Designing a minibinder against an EthD family reductase

Our target is an EthD family reductase from Actinomycetes, possibly a single domain of it: MIKVVAVIRRKPGLSREEFLRFWQEEHPALVLALPGLRGYRQNPAVEHRKQWPWDGSAELWFDDVRAVKAAFDSPEAGPLRAHEEHFIEALEWFLASETELLPPTPTA

We start from this minibinder of 86 residues: QKKKKKEKKYLIDEIEDAIELLIEYMKIFKMHFKKLVKMKKKKKKGGGEEAEELEQKIRKKFKFIIKPFKRLRELLQKLAEVEKQQ

Structure prediction before any mutation:
């Protein structure tokens, strides 16, 4: 399993609330349309007095590197990228393999 | 006056964003609708049951498309309210 790890910064002038509406309410339908997608997570940066360098991260799981290429070369990626232009100023990404050393445990 | 003018500009920007979202959603809908139609033609020359199955698959897969239509309607109603106050 290969994971796309992306970090994003919102466009200047967008409030955090406006950004989250674009990203969490509008964007998922376009990502979920990608062929070969096995998992999808959004990790918005929490509100904090520290100025975070990014507004959040996303994780997209695929079977392998070829599946990633097929997804982002697909026609479905066009509407995805067009939507990103409305709320994303900067996006950086890399492909990752995942090693789970301690699975997250729900707190009581 | 200044607050009202700023509100109207905000609504126009929101409406444009909603329209652009609908365009992208409809592109995905169109691509997948065409795919479903092709698959149905390959396997079967159907009657009403084939059309109903295709409609149900499209409805189930893309019912989230309704949300941006509702948002656009709400924004247009708000803009009409602001225009009335002028």
């Amino acid at each position: 399993m290969i994971k796309v790890v992306a970090v994003i910064r919102r466009k200047p002038g967008l409030s955090r609330e406006e950004f989250l509406r674009f990203w969490q309410e509008e964007h998922p339908a376009l990502v979920l349309a990608l062929p070969g997608l096995r998992g999808y997570r959004q990790n918005p940066a929490v509100e904090h007095r520290k100025q975070w360098p990014w507004d959040g991260s996303a994780e997209l799981w695929f079977d392998d590197v070829r599946a990633v290429k097929a997804a982002f070369d697909s026609p479905e990626a066009g509407p995805l990228r067009a939507h990103e232009e409305h709320f994303i100023e900067a996006l950086e990404w890399f492909l990752a393999s995942e090693t789970e050393l301690l699975p997250p445990t729900p707190t009581a | 006056q200044k607050k009202k003018k700023k509100e109207k500009k905000y609504l126009i920007d929101e409406i444009e964003d909603a329209i652009e979202l609908l365009i992208e959603y409809m592109k995905i809908f169109k691509m997948h609708f065409k795919k479903l139609v092709k698959m149905k033609k390959k396997k079967k020359k159907g009657g009403g049951e084939e059309a109903e199955e295709l409609e149900q698959k499209i409805r189930k897969k893309f019912k989230f498309i309704i949300k941006p239509f509702k948002r656009l309607r709400e924004l247009l109603q708000k803009l009409a309210e602001v225009e009335k106050q002028q």

The site on the target is mostly helical. Pro28, Ala29, Leu30, Leu32, Ala33 and Pro79 offer nonpolar surface, as does Leu37 in a loop. Glu25, Glu26 and Glu76 bring negative charge, Arg21 and the strand residue Arg38 bring positive charge, and His83 and His86 complete the site.

Nothing here is measured: every structure and every outcome is a prediction. Each step mutates the best binder so far, the parent, and is compared with it.

We begin with Glu24Gln/Lys67Ala, in the binder's first and second helices respectively, and predicted affinity is lower. The mutations remove a negative and a positive charge. Neither the starting design nor the variant can be placed reliably on the target, so there are no contacts to explain the loss. We keep the starting design.

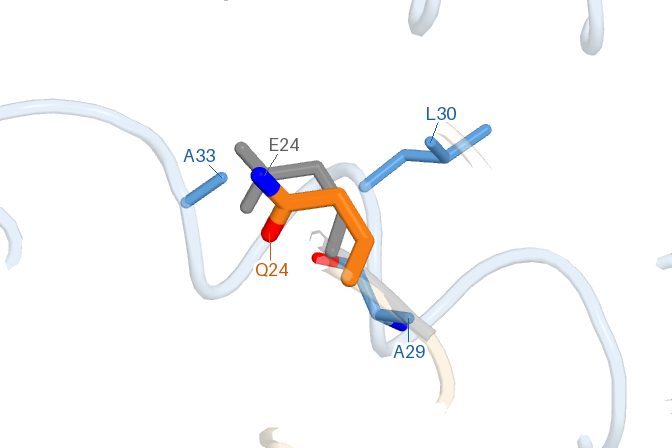
Glu24Gln near target Ala29, Leu30 and Ala33, with the old binder laid onto the new pose, the old side chain gray, the new one orange and target residues blue. Only one of the repeated predictions is pictured each time, with dashes for its possible hydrogen bonds; the text counts only contacts that most of the models share.

Glu24Ala/Tyr25Gly/Lys67Arg also gives a predicted loss, again without a trustworthy pose. Glycine removes an aromatic ring from the first helix and tends to weaken helices, which may contribute. The parent stays.

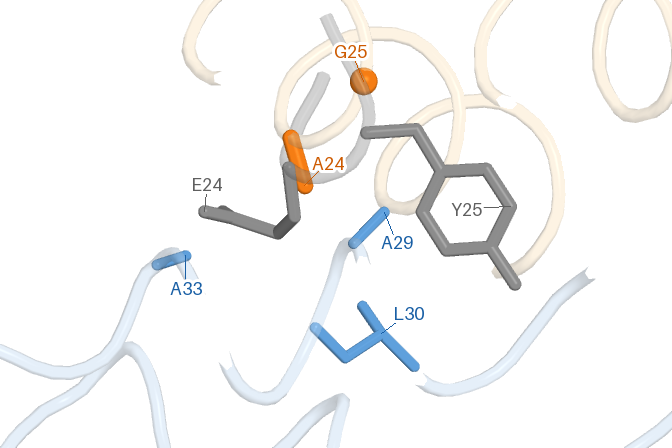
Tyr25Gly and Glu24Ala near target Ala29, Leu30 and Ala33, with the old binder laid onto the new pose.

Next comes Ala18Lys/Lys61Met/Phe64Val, a large predicted gain. The binder now has a well-defined position. On its first helix, Lys18 forms a salt bridge with target Glu26. On its second, Met61 lies against target Leu32 and Ala33, and Val64 against target Pro28, Ala29 and Leu32. Plausibly methionine suits this nonpolar patch better than a charged lysine, and valine lets the helix approach more closely than phenylalanine. We cannot divide the credit, and all three go forward.

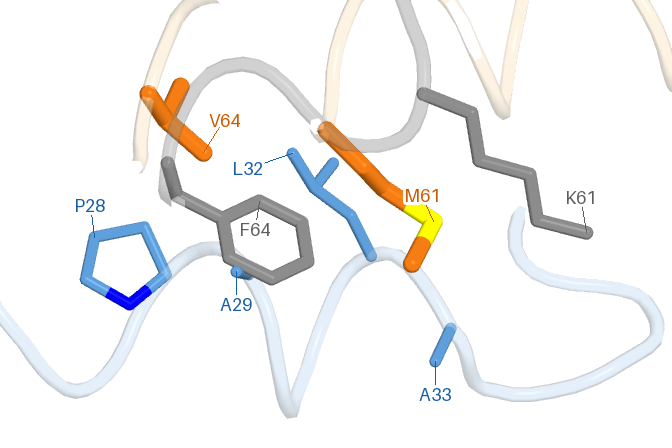
Phe64Val and Lys61Met with target Pro28, Ala29, Leu32 and Ala33, the old binder laid onto the new pose.

With Glu24Thr/Ile28Leu, both in the first helix, predicted affinity is higher. Glutamate only grazes target Pro79, whereas threonine rests against it. Leucine keeps isoleucine's contact with target Ala33 and also reaches target Glu76. Nearby, binder His32 gains a hydrogen bond to the backbone of target Ala33. The helix seems to sit more snugly, and this variant becomes the parent.

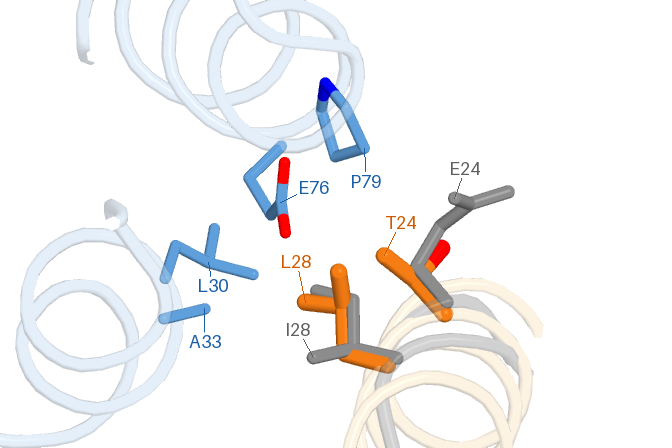
Ile28Leu and Glu24Thr with target Leu30, Ala33, Glu76 and Pro79.

Tyr25Asn/Lys35Asn/Met61Ile/Arg71Glu brings a large predicted loss, and the pose becomes uncertain. In the parent, binder Tyr25 covers target Ala29 and Leu30 and hydrogen bonds to the backbone of target Glu26, a reach that asparagine probably cannot match. The step also gives up the salt bridge from binder Lys35 to target Glu76 and alters two contacting residues on the second helix, so the cause may be shared. We discard it.

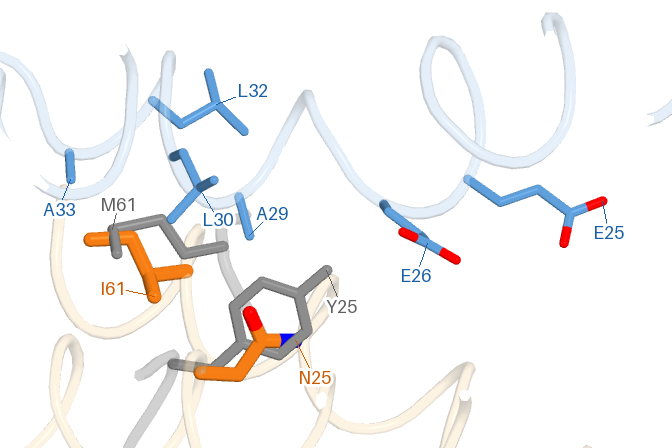
Met61Ile and Tyr25Asn with target Glu25, Glu26, Ala29, Leu30, Leu32 and Ala33.

His32Ile/Val64Ile leaves predicted affinity about the same. Binder Ile32 still touches target Ala33, but lacks histidine's hydrogen bonds to that residue's backbone and to target Glu76. Binder Ile64 keeps target Pro28 and Leu32 while losing Ala29. Either those contacts are worth little, or the added nonpolar surface compensates. The parent is unchanged.

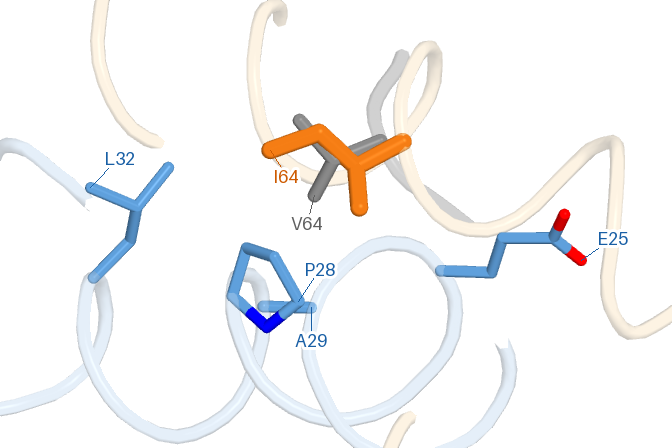
Val64Ile with target Glu25, Pro28, Ala29 and Leu32.

For Leu21Ile/Lys67Gln/Arg71Gln, predicted affinity is much lower. The parent's Leu21, Lys67 and Arg71 lean on target Glu26, Glu25 and Arg21 respectively, while the variant has no dependable placement. Removing the positive charge beside target Arg21 looks helpful on paper, but any benefit may be outweighed by isoleucine's different branching or by losing a lysine beside a glutamate. None of these is kept.

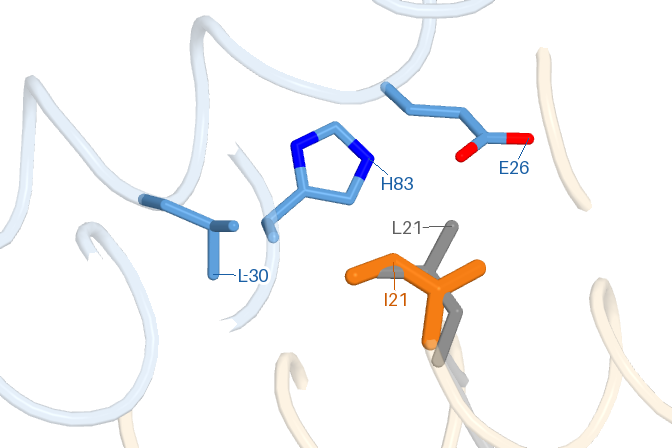
Leu21Ile with target Glu26, Leu30 and His83.

Glu53Ile/Val64Phe, both in the second helix, produces a large predicted loss. Binder Glu53 forms a salt bridge with target Arg38, whereas isoleucine finds no lasting partner. Phenylalanine touches target Pro28 and Leu32 but not Ala29, and binder Pro68 comes away from target Glu25 and Glu26. The ring may prop the helix off the surface, though the missing salt bridge could matter as much. We stay with the parent.

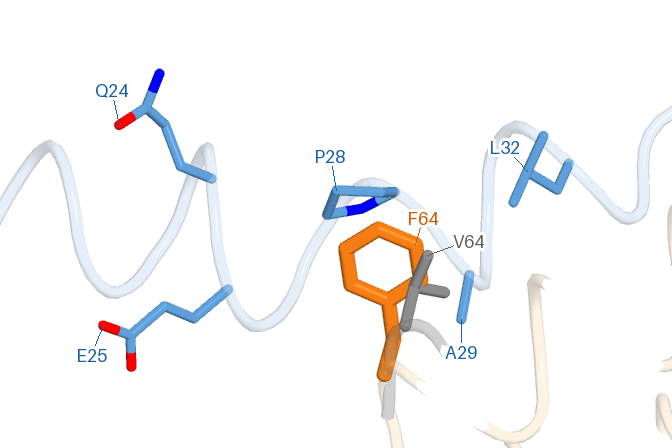
Val64Phe with target Gln24, Glu25, Pro28, Ala29 and Leu32.

After Thr24Met/Lys57Pro, predicted affinity is far lower. Binder Lys57 lies along target Leu32 and hydrogen bonds to the backbone of target Leu34; proline loses that bond and only brushes Leu32. Having no backbone amide hydrogen, it may also distort the second helix. On the first, position 24 shifts from target Pro79 to Leu30, and binder His32 loses its bond to target Glu76. Both mutations are dropped.

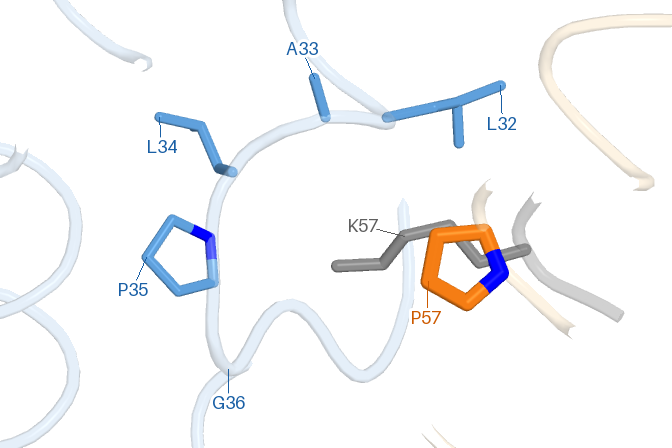
Lys57Pro with target Leu32, Ala33, Leu34, Pro35 and Gly36.

His32Val/Pro68Ala gives a predicted loss. Valine keeps the contact with target Ala33 without histidine's hydrogen bonds, and alanine gives up proline's contacts with target Glu25 and Glu26. The earlier Ile32 variant lacks the same bonds at no apparent cost, so valine's smaller size or the change at binder position 68 is the likelier cause. The parent stands.

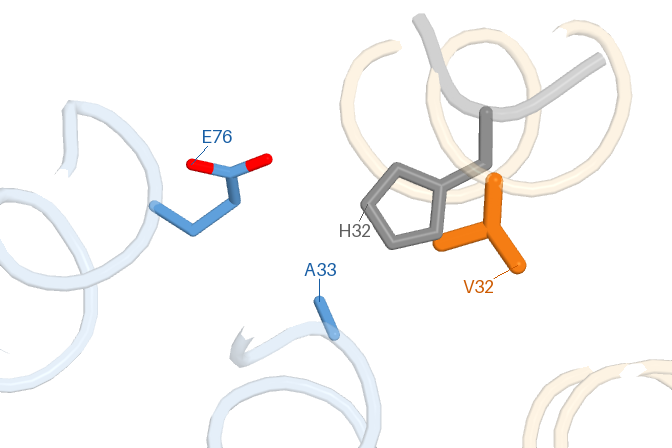
His32Val with target Ala33 and Glu76.

With Leu28Lys/Lys67Arg we see a large predicted loss, and the binder no longer settles into a clear position. The parent's Leu28 sits against target Ala33 and Glu76. Lysine might pair with that glutamate, but it probably pays for bringing a charge into a largely nonpolar contact. Arginine preserves the charge of binder Lys67 beside target Glu25 and looks the milder change, though we cannot rule it out. We keep neither.

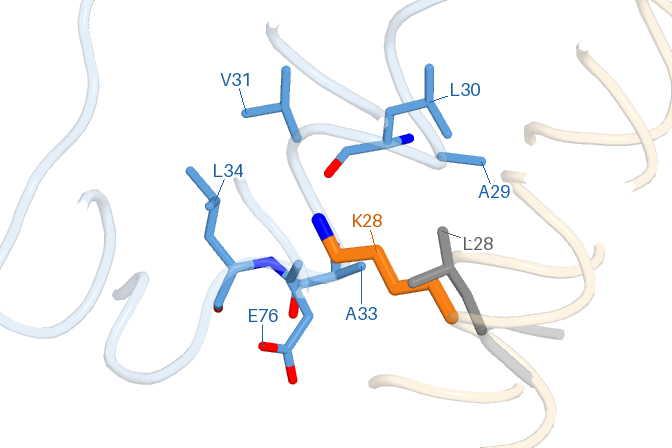
Leu28Lys with target Ala29, Leu30, Val31, Ala33, Leu34 and Glu76, the variant laid onto the parent's pose.

Now take Val37Lys/Gly46Glu/Lys60Leu/Arg71His, for which predicted affinity is higher. Binder Arg71 holds a positive charge close to target Arg21, while the mostly neutral histidine keeps the contact and forms a hydrogen bond. Binder Leu60 meets target Leu32 as lysine does, but with a wholly nonpolar side chain. Binder positions 37, in the first helix, and 46, in the loop, make no consistent contact before or after. That points toward positions 60 and 71, without isolating either. All four enter the parent.

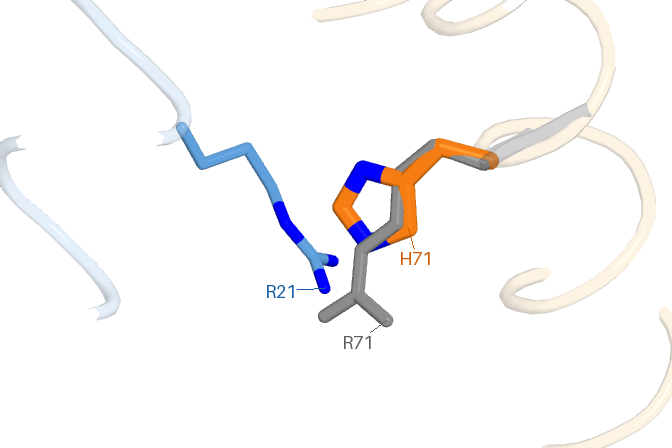
Arg71His with target Arg21.

Thr24Tyr/Tyr25Leu/Met31Arg/Pro68Lys makes predicted affinity much lower. New salt bridges appear, from binder Arg31 to target Glu76 and from binder Lys68 to target Glu25 and Glu26, and binder Tyr24 reaches target Leu30 as well as Pro79. But Lys68 also comes close to the positive target Arg21. And binder Leu25 retains only target Ala29, losing tyrosine's contact with Leu30 and its bond to the Glu26 backbone. These costs may outweigh the new contacts, and we set the variant aside.

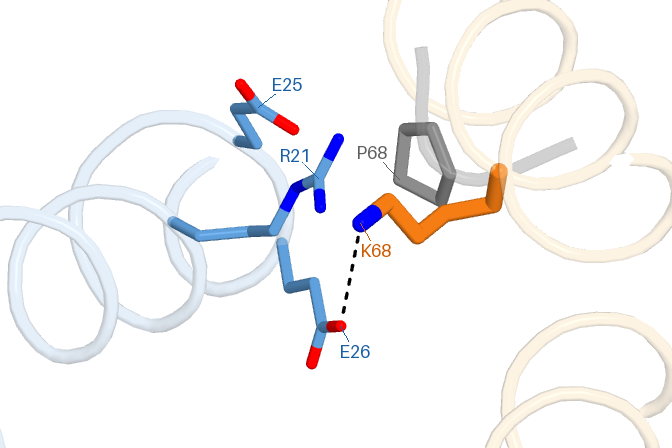
Pro68Lys with target Arg21, Glu25 and Glu26.

Leu28Ile/His32Ser/Leu60Trp/His71Met is another large predicted loss. Binder Ile28 trades target Glu76 for Leu30 and Pro79, while the other three positions lose contact. Serine seems too short to reach target Ala33 and Glu76, tryptophan only skims target Leu32, and methionine hardly meets target Arg21 and loses the hydrogen bond. A looser fit on both helices is a plausible reading. The parent remains.

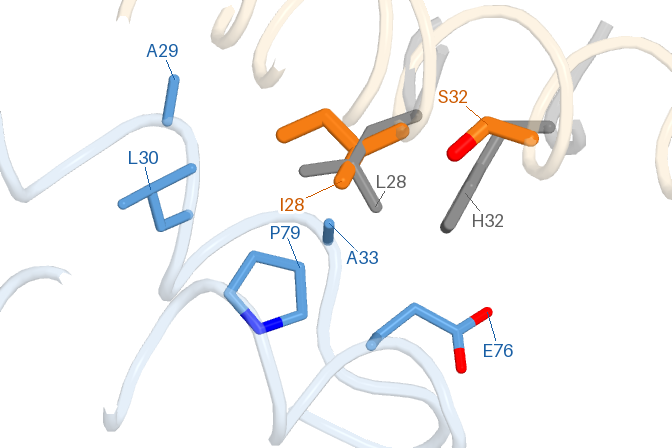
Leu28Ile and His32Ser with target Ala29, Leu30, Ala33, Glu76 and Pro79.

Met31Lys/Pro68Asn yields a predicted gain. On the first helix, methionine simply rests on target Glu76, whereas lysine forms a salt bridge with it. On the second, asparagine replaces proline's contacts with target Glu25 and Glu26 by a hydrogen bond to the Glu25 backbone. It adds no charge near target Arg21, unlike the earlier lysine, and finds a partner, unlike alanine. Elsewhere, the backbone partner of binder His32 moves from target Ala33 to Leu32, and that of binder Lys57 from target Leu34 to Leu37. Either mutation could be responsible, and both are kept.

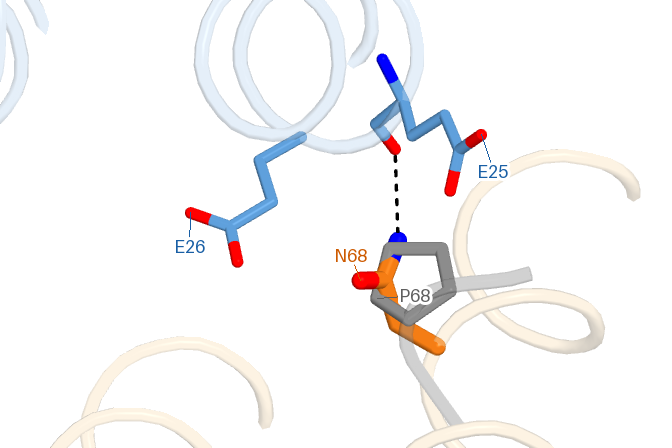
Pro68Asn with target Glu25 and Glu26.

For Leu21Trp/Tyr25Phe, both in the first helix, predicted affinity is far lower. Leucine touches target Glu26, while tryptophan reaches instead to target Leu30, Ala82 and His83. Phenylalanine still covers target Ala29 and Leu30, but has no hydroxyl to bond to the Glu26 backbone. Binder His32 also loses its bond to target Leu32. The missing hydroxyl, a shift forced by the bulky tryptophan, or both may explain the result. We retain the parent.

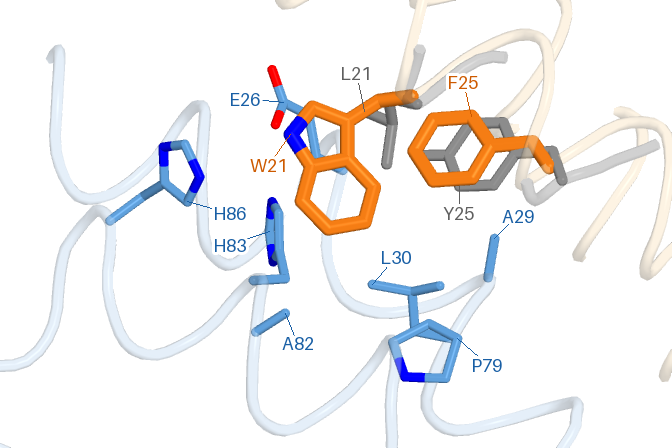
Leu21Trp and Tyr25Phe with target Glu26, Ala29, Leu30, Pro79, Ala82, His83 and His86.

The best design overall therefore carries Ala18Lys/Glu24Thr/Ile28Leu/Met31Lys/Val37Lys/Gly46Glu/Lys60Leu/Lys61Met/Phe64Val/Pro68Asn/Arg71His. Its interface is confidently modelled, and its predicted affinity is far higher than that of the start. Here is its sequence: QKKKKKEKKYLIDEIEDKIELLITYMKLFKKHFKKLKKMKKKKKKEGGEEAEELEQKIRLMFKVIIKNFKHLRELLQKLAEVEKQQ

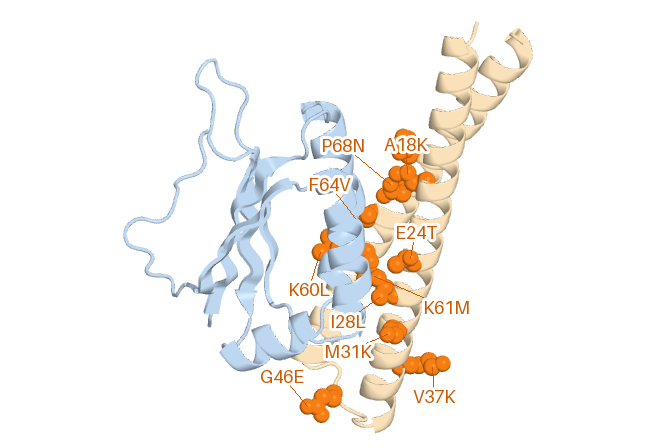
The whole final complex, with the target pale blue, the binder pale orange and the side chains that differ from the start as orange spheres.

So what does this target want? The predictions favor two helices covering the nonpolar stretch from target Ala29 to Ala33, with binder Leu28, Leu60 and Met61, and a compact valine or isoleucine at 64. They favor tyrosine at binder position 25, supplying both a ring and a bond to the target backbone. Around it, binder Leu21, Thr24 and His32 rest on target Glu26, Pro79 and Ala33 respectively.

At the rim they favor complementary charge: binder Glu14 and Glu53 facing target Arg21 and Arg38, and binder Lys18, Lys31 and Lys67 facing target Glu26, Glu76 and Glu25. Binder Lys57 and Asn68 add hydrogen bonds to the target backbone, and His71 offers a mostly neutral neighbor to target Arg21.

They disfavor replacing binder Tyr25, bulky rings at 21, 60 or 64, positive charge at 28 or 68, and proline at 57. Since every step combines mutations, each of these preferences remains an inference.